User: An exposed tryptophan stands out in a helical stretch of the target, a redoxin domain-containing protein from Chloroflexota. How does a minibinder meet that surface?

Target: MFPRIEGQNLEGRLFRLPSDFEGRYNVIMIAFTEMQQYEVFTWVDFLAQLRASTPEVAVYELPTVPEYGFFQRMMLDYWMRTGIPDPHTRATTITLYTDQAAFIRTLDLPHMHTMYTLLVDRDGNVLWRAAGRFDDQKGASLTARLRELAPING

Starting binder: MRMSKEERDELLKDLEEFFDEYMAKNGFDLDNFDPDDFMEQFEEDLKRKDPDLFKKYYFVFFF

Predicted complex (target, then binder):
Amino acid sequence: MFPRIEGQNLEGRLFRLPSDFEGRYNVIMIAFTEMQQYEVFTWVDFLAQLRASTPEVAVYELPTVPEYGFFQRMMLDYWMRTGIPDPHTRATTITLYTDQAAFIRTLDLPHMHTMYTLLVDRDGNVLWRAAGRFDDQKGASLTARLRELAPING
Amino acid sequence: MRMSKEERDELLKDLEEFFDEYMAKNGFDLDNFDPDDFMEQFEEDLKRKDPDLFKKYYFVFFF
Repeated sequence: MFPRIEGQNLEGRLFRLPSDFEGRYNVIMIAFTEMQQYEVFTWVDFLAQLRASTPEVAVYELPTVPEYGFFQRMMLDYWMRTGIPDPHTRATTITLYTDQAAFIRTLDLPHMHTMYTLLVDRDGNVLWRAAGRFDDQKGASLTARLRELAPING
Repeated sequence: MRMSKEERDELLKDLEEFFDEYMAKNGFDLDNFDPDDFMEQFEEDLKRKDPDLFKKYYFVFFF
């Protein structure tokens, strides 16, 4: 289950996750290091198209970093806010300052050496997951999962 | 440029020490102030007073 955790988006809005996720289904990209932003970038075009064609889906990035002190949080928040010129991207980027080991243990993730992409509902159910950069098999797998969850299945 | 975990931890320590000295010298109330304006001024001070630390500053987290 996705844990109950608070974070602010890069516009300063507080999210109490998972309930404050805006989609019925939410694709979340979890990244732990600066190198993993390259992996996150490989997902961007696919997820933009998915969000545009699937109204019940929202997309977020969750930079997940240690429980930094007041200064380090303010420094990192400032950098991400000023380094991302698109306000929509800032609104859907929610920084988590947390015990990273506890976070990955709760999500049953094996390590922090790569990014992860999860499909999560507002109750915290993890409905689908993938590790690492985008590829067509992962995209097809996520799309197939969303079709299984569609209200008209039957 | 890749940075080792030890190098990152030391850089964070150096930045926090600079911040603590900045706060002690300026002695301001954190309530009802703009964090972005504060960080702009802090960055200018860091760049002016410790340019070597400033060059490393952007490598501590992401990017």

Expert: Its three helices lie against the target's Phe70, Phe71, Met74, Met75, Tyr78 and that tryptophan, Trp79. This largely aromatic and oily patch is flanked by polar Gln72 and Arg81. The structures and outcomes described here are model predictions, plausible but untested. Each design edits the parent sequence, meaning the best binder so far.

User: With alanine in place of Asp9 and glutamate in place of Leu30, would binding suffer?

Expert: No, it is predicted to hold steady, and the parent sequence stays. Position 9 has no lasting target contact either way. Leu30, in a loop, rests on the target's Phe70, while glutamate does not, and binder Phe61 also leaves target Gln72. Those contacts appear dispensable.

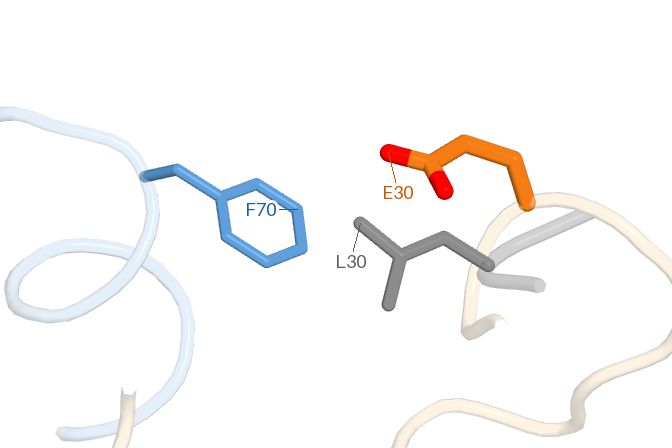
Glutamate (orange) in place of Leu30 (gray), near the target's Phe70 (blue). In every panel, a dashed line is a polar contact in that particular model; the text counts only contacts that most of the models share.

User: Which way does affinity shift with phenylalanine in place of both Glu16 and Met39, and leucine in place of Glu40?

Expert: Sharply downward in the prediction, so none is kept. Glu16 hydrogen-bonds to the target's Gln72, which phenylalanine cannot do. On the second helix, Met39 fits against target Met74, Met75 and Tyr78, and Glu40 against Tyr78. The edited binder has no reliable placement, and the blame cannot be divided.

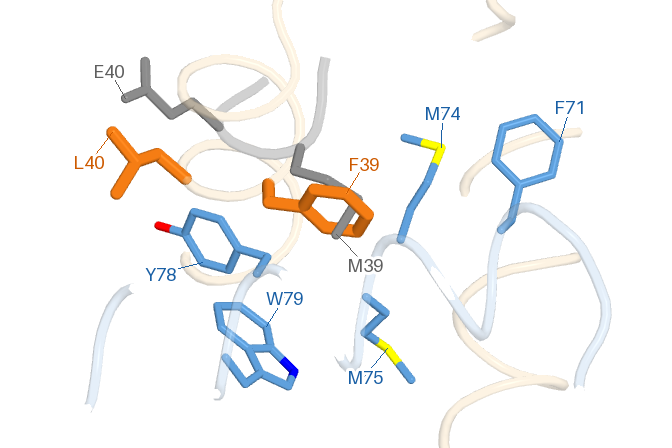
Phenylalanine in place of Met39 and leucine in place of Glu40, by target Met74, Met75 and Tyr78.

User: Does phenylalanine in place of both Leu30 and Met39 raise, lower or preserve binding?

Expert: It lowers predicted binding, and the design is dropped. The model cannot settle how it docks, leaving the contacts with target Phe70 and the methionines uncertain. Phenylalanine at 39 is common to both setbacks, so a rigid ring may fit badly where methionine can bend, though neither design isolates it.

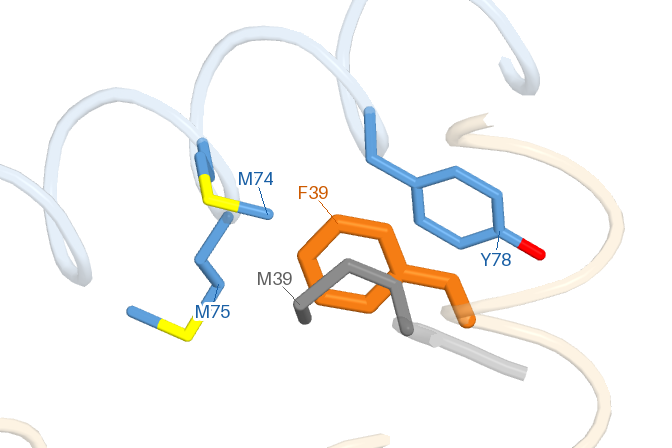
Phenylalanine in place of Met39, by target Met74, Met75 and Tyr78.

User: Would you expect glycine in place of Glu43, tryptophan in place of Tyr57 and tyrosine in place of Phe59 to help engagement?

Expert: No, they should hinder it, and they are discarded. Glu43 leans on the target's Tyr78. Tyr57, on the third helix, touches target Met75 and Trp79 and hydrogen-bonds to the latter, while Phe59 has no stable contact. No trustworthy complex emerges. Glycine may loosen the second helix, or tryptophan may spoil the tyrosine's fit.

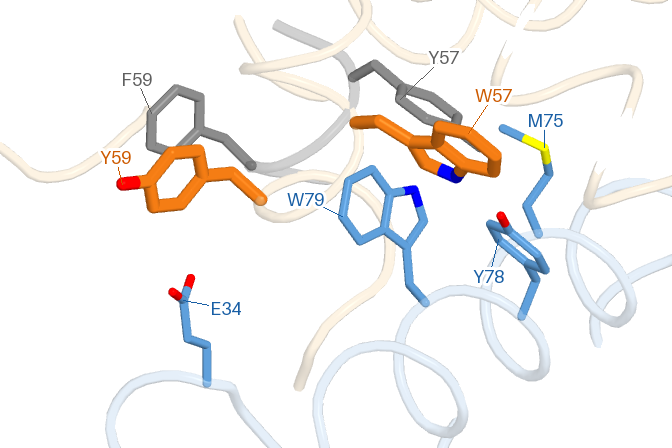
Tryptophan in place of Tyr57 and tyrosine in place of Phe59, with target Glu34, Met75, Tyr78 and Trp79.

User: Would binding suffer with glutamate in place of Asp45?

Expert: No, it should stay about level, so the parent sequence stands. This second-helix position keeps its charge and makes no persistent target contact with either side chain.

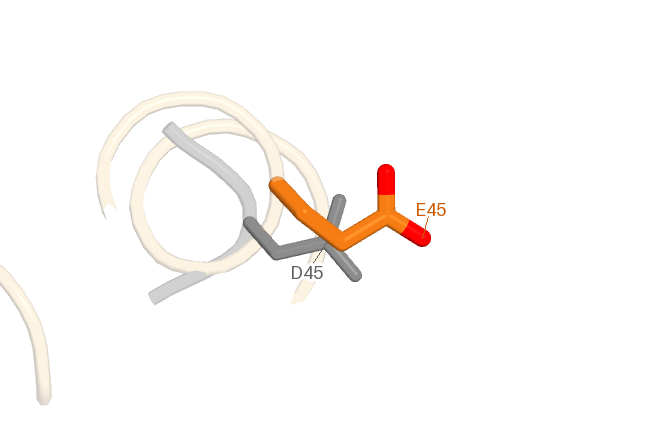
Glutamate in place of Asp45, with no target residue near enough to draw.

User: Predict the direction of affinity with tyrosine in place of Phe19.

Expert: Neither direction; affinity is likely unchanged, and the edit is left behind. Phe19, on the first helix, meets the target's Phe70 and Phe71, while tyrosine keeps only Phe71. Binder Leu15 also loses Phe71, and Phe61 loses Gln72. The added hydroxyl seems tolerable but brings no evident benefit.

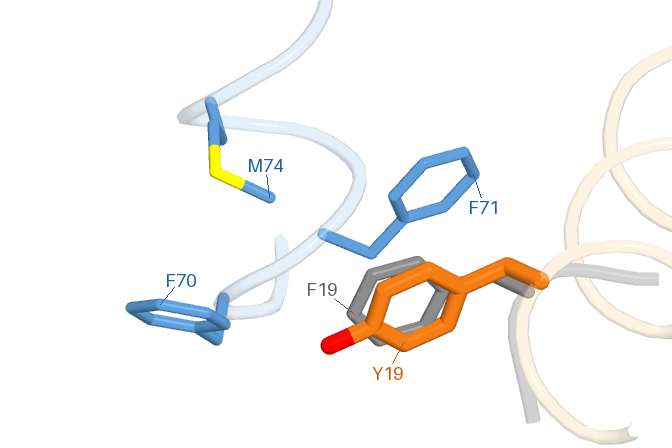
Tyrosine in place of Phe19, beside target Phe70, Phe71 and Met74.

User: Do serine in place of Leu15 and isoleucine in place of Tyr58 raise, lower or preserve binding?

Expert: They raise it in the model, and this becomes the parent sequence. Position 15 still touches the target's Phe71, and 58 its Trp79. Elsewhere, binder Leu12 gains a backbone hydrogen bond to Gln72, Phe19 reaches Met74, and Phe38 reaches Phe71. Smaller side chains may let the helices settle closer, though neither edit can be credited alone.

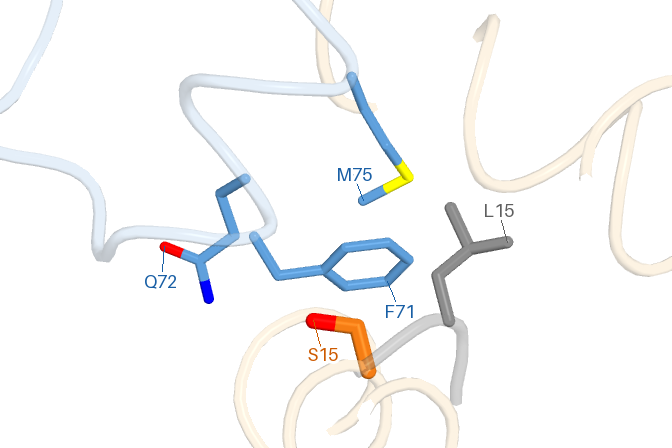
Serine in place of Leu15, near target Phe71, Gln72 and Met75.

User: Should asparagine in place of Leu12 help the binder engage?

Expert: No, it should hinder engagement severely, so leucine stays. Leu12 lies against the target's Tyr68 and Gln72, besides making that backbone hydrogen bond. With asparagine, the model finds no convincing arrangement. A polar side chain less suited to helices probably undermines this part of the first helix and its packing.

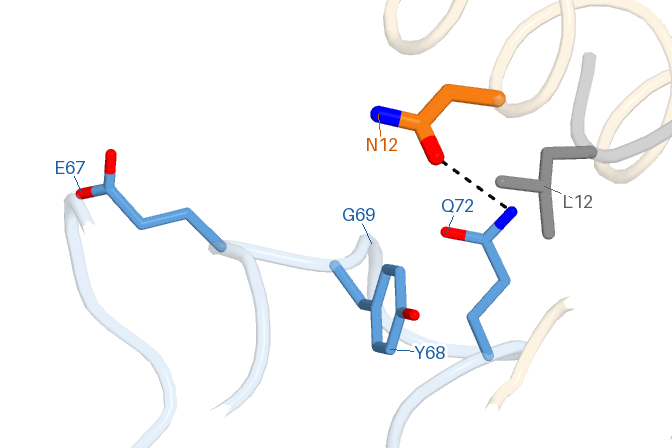
Asparagine in place of Leu12, near target Tyr68 and Gln72.

User: With alanine in place of Met39 and lysine in place of Ile58, would binding suffer?

Expert: Yes, it is predicted to, and neither edit is kept. In this parent sequence, Met39 spans the target's Met74, Met75, Tyr78 and Trp79; alanine reaches only Met75 and Tyr78. Lysine still touches Trp79. Binder Phe42 picks up Met75, among other gains, but Tyr57 loses it. Alanine may leave a hollow, although the new charge could also contribute.

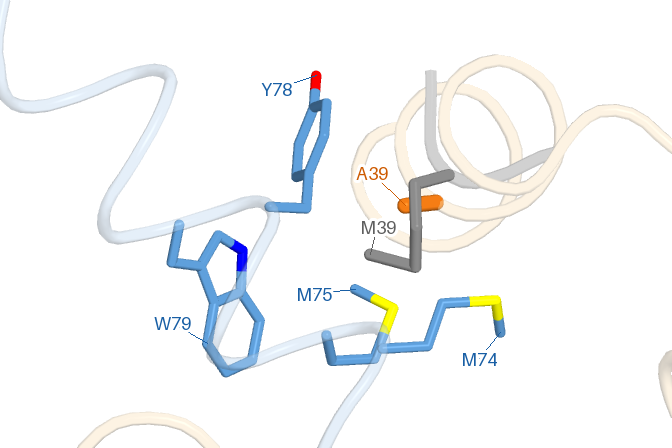
Alanine in place of Met39, facing target Met74, Met75, Tyr78 and Trp79.

User: Which way does arginine in place of Phe61 move affinity?

Expert: Upward; affinity likely rises, and this is the new parent sequence. Phe61, on the third helix, touches the target's Tyr68, Gln72, Met75, Leu76 and Trp79. Arginine retains only Trp79, and the binder shifts: its Arg2 reaches target Thr33 and Met112, and Arg8 hydrogen-bonds to Tyr68, while Leu12 loses its hydrogen bond. Arginine's flat, charged tip suits aromatic rings, which may favor the new position.

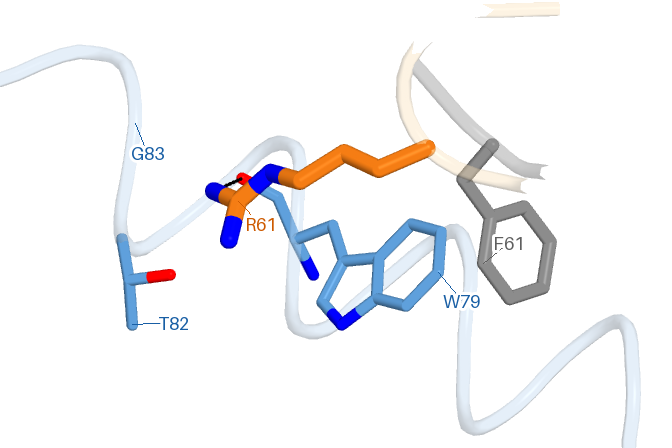
Arginine in place of Phe61, near target Trp79 and Thr82, with the old binder overlaid on the new pose.

User: Does leucine in place of both Ser15 and Tyr22, with asparagine in place of Phe63, raise, lower or preserve binding?

Expert: It raises predicted binding, and all three edits enter the parent sequence. The restored Leu15 touches the target's Phe71, as serine does. Position 22 has no regular contact either way, and 63 gives up a faint brush with target Thr33 and Glu34. Binder Arg2 and Arg8 let go, but Val60 reaches Trp79, and Arg61 adds Tyr78 and a hydrogen bond to Thr82. That better seating may explain the gain, whichever edit causes it.

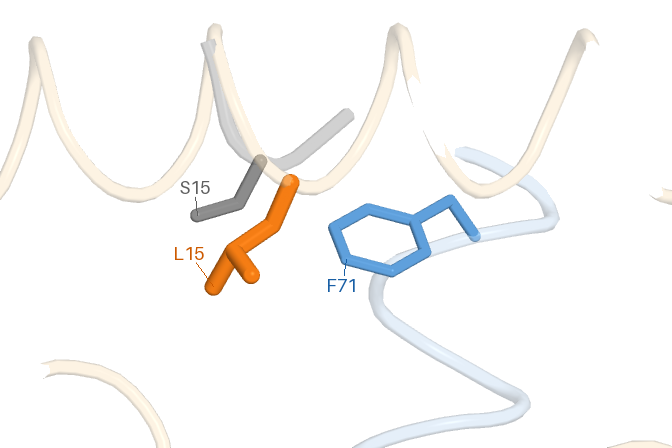
Leucine in place of Ser15, against target Phe71.

User: Would you expect glutamine in place of Leu15 and lysine in place of Arg61 to help?

Expert: No, they should hinder engagement greatly, and both are rejected. Glutamine still touches the target's Phe71. Lysine keeps Trp79 but loses Tyr78 and the Thr82 hydrogen bond. Positive charge alone may be insufficient without arginine's reach and flat tip, though glutamine could share the blame.

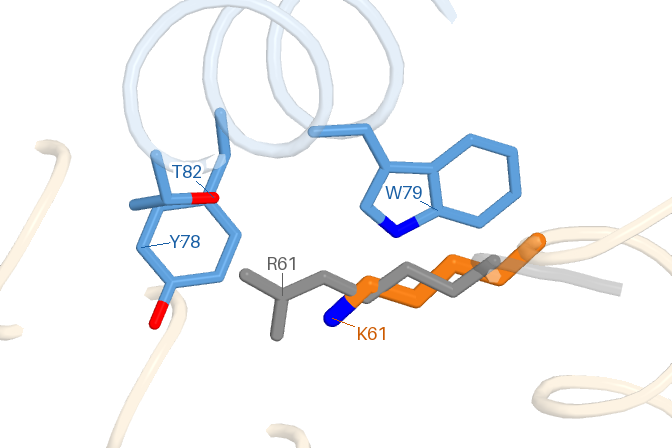
Lysine in place of Arg61, by target Tyr78, Trp79 and Thr82.

User: Would binding suffer with methionine in place of Glu16 and tryptophan in place of Phe19?

Expert: Yes, modelled binding weakens, so the parent sequence remains. Position 16 touches the target's Phe71 either way, and tryptophan meets Phe70, Phe71 and Met74 just as phenylalanine does. Binder Leu12 even regains Gln72. These contacts do not explain the decline.

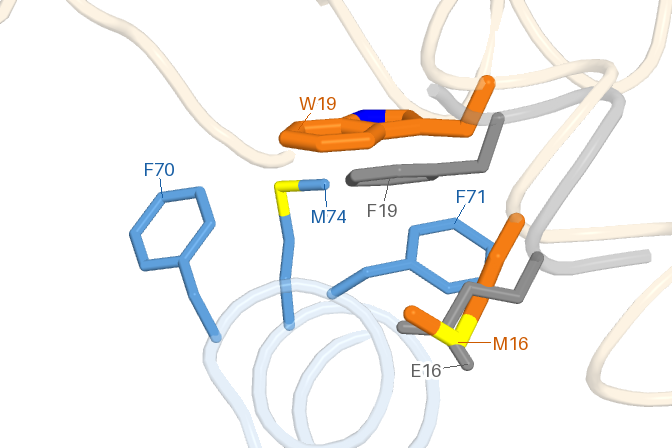
Tryptophan in place of Phe19 and methionine in place of Glu16, by target Phe70, Phe71 and Met74.

User: Predict the direction of affinity with glutamate in place of Leu30, on its own.

Expert: Neither direction; it likely stays about the same, and leucine is retained. In this parent sequence, neither loop residue holds a target contact. Binder Arg61 slips off the target's Tyr78 at little apparent cost.

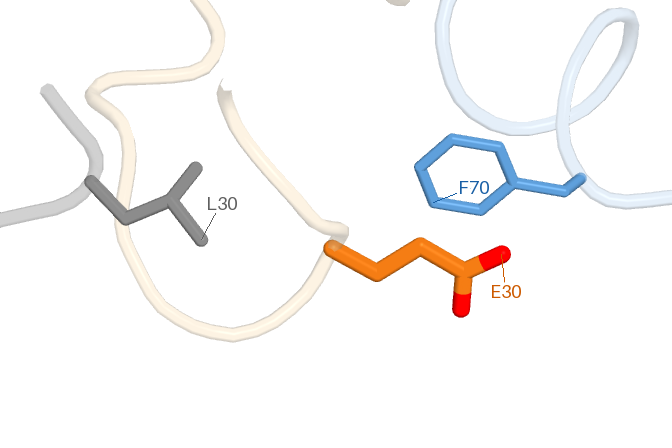
Glutamate in place of Leu30, near target Phe70, with the old binder overlaid on the new pose.

User: Do valine in place of Leu15, isoleucine in place of Met23 and leucine in place of Arg61 raise, lower or preserve binding?

Expert: They lower predicted binding steeply and are not adopted. Valine keeps the target's Phe71, but isoleucine loses methionine's contact with Phe70. The binder shifts, with Leu61 trading Tyr78, Trp79 and Thr82 for Tyr68 and Gln72. Binder Tyr57 and Val60 both release Trp79. New contacts with Met75 and Tyr78 apparently cannot make up for this, though no single edit is isolated.

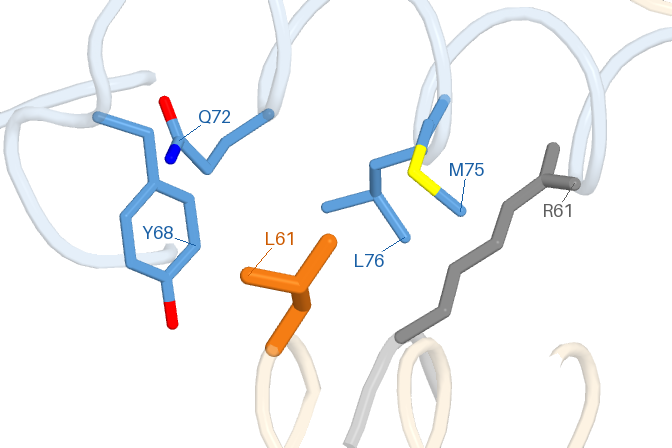
Leucine in place of Arg61, near target Tyr68 and Gln72, with the old binder overlaid on the new pose.

User: Should leucine in place of Glu16 and glutamine in place of Glu40 help engagement?

Expert: No, predicted engagement seems unaffected, so neither is kept. Position 16 still touches the target's Phe71 and position 40 its Tyr78, while binder Leu12 adds Gln72. Neither contact appears to need a negative charge.

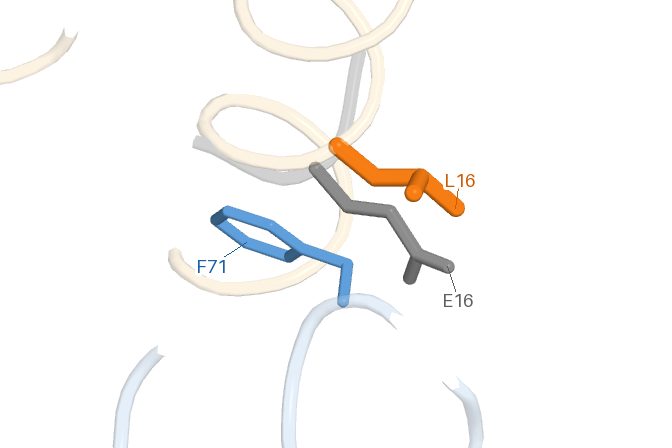
Leucine in place of Glu16, beside target Phe71.

User: Which design is best overall, and what does this target want?

Expert: The best carries leucine in place of Tyr22, isoleucine in place of Tyr58, arginine in place of Phe61 and asparagine in place of Phe63. It is predicted to bind far better than the start, with a confidently modelled interface.

Final binder: MRMSKEERDELLKDLEEFFDELMAKNGFDLDNFDPDDFMEQFEEDLKRKDPDLFKKYIFVRFN

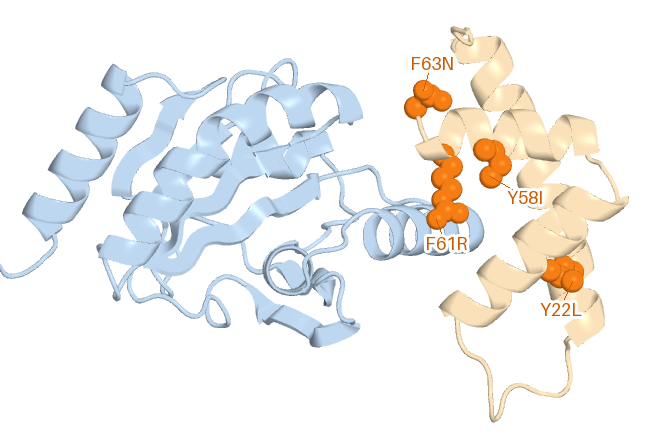
The final complex, with the target pale blue, the binder pale orange and side chains differing from the start as orange spheres.

The predictions favor surrounding the target's Trp79 with binder Tyr57, Val60 and Arg61, the tyrosine hydrogen-bonding to it and the arginine to Thr82. They favor flexible, oily Met39 across target Met74, Met75 and Tyr78, supported by binder Phe33, Pro35 and Phe38 on Met74, with Asp36 forming a salt bridge to Arg81. Binder Leu15, Phe19 and Met23 give nonpolar cover to the target's Phe70 and Phe71.

Binder positions 30 and 45 accept glutamate, and 16 and 40 can lose their charge. Asparagine at 12 is best avoided. Phenylalanine or alanine at 39, tryptophan at 19 or 57, and lysine or leucine at 61 also look risky, although each appears only alongside other edits.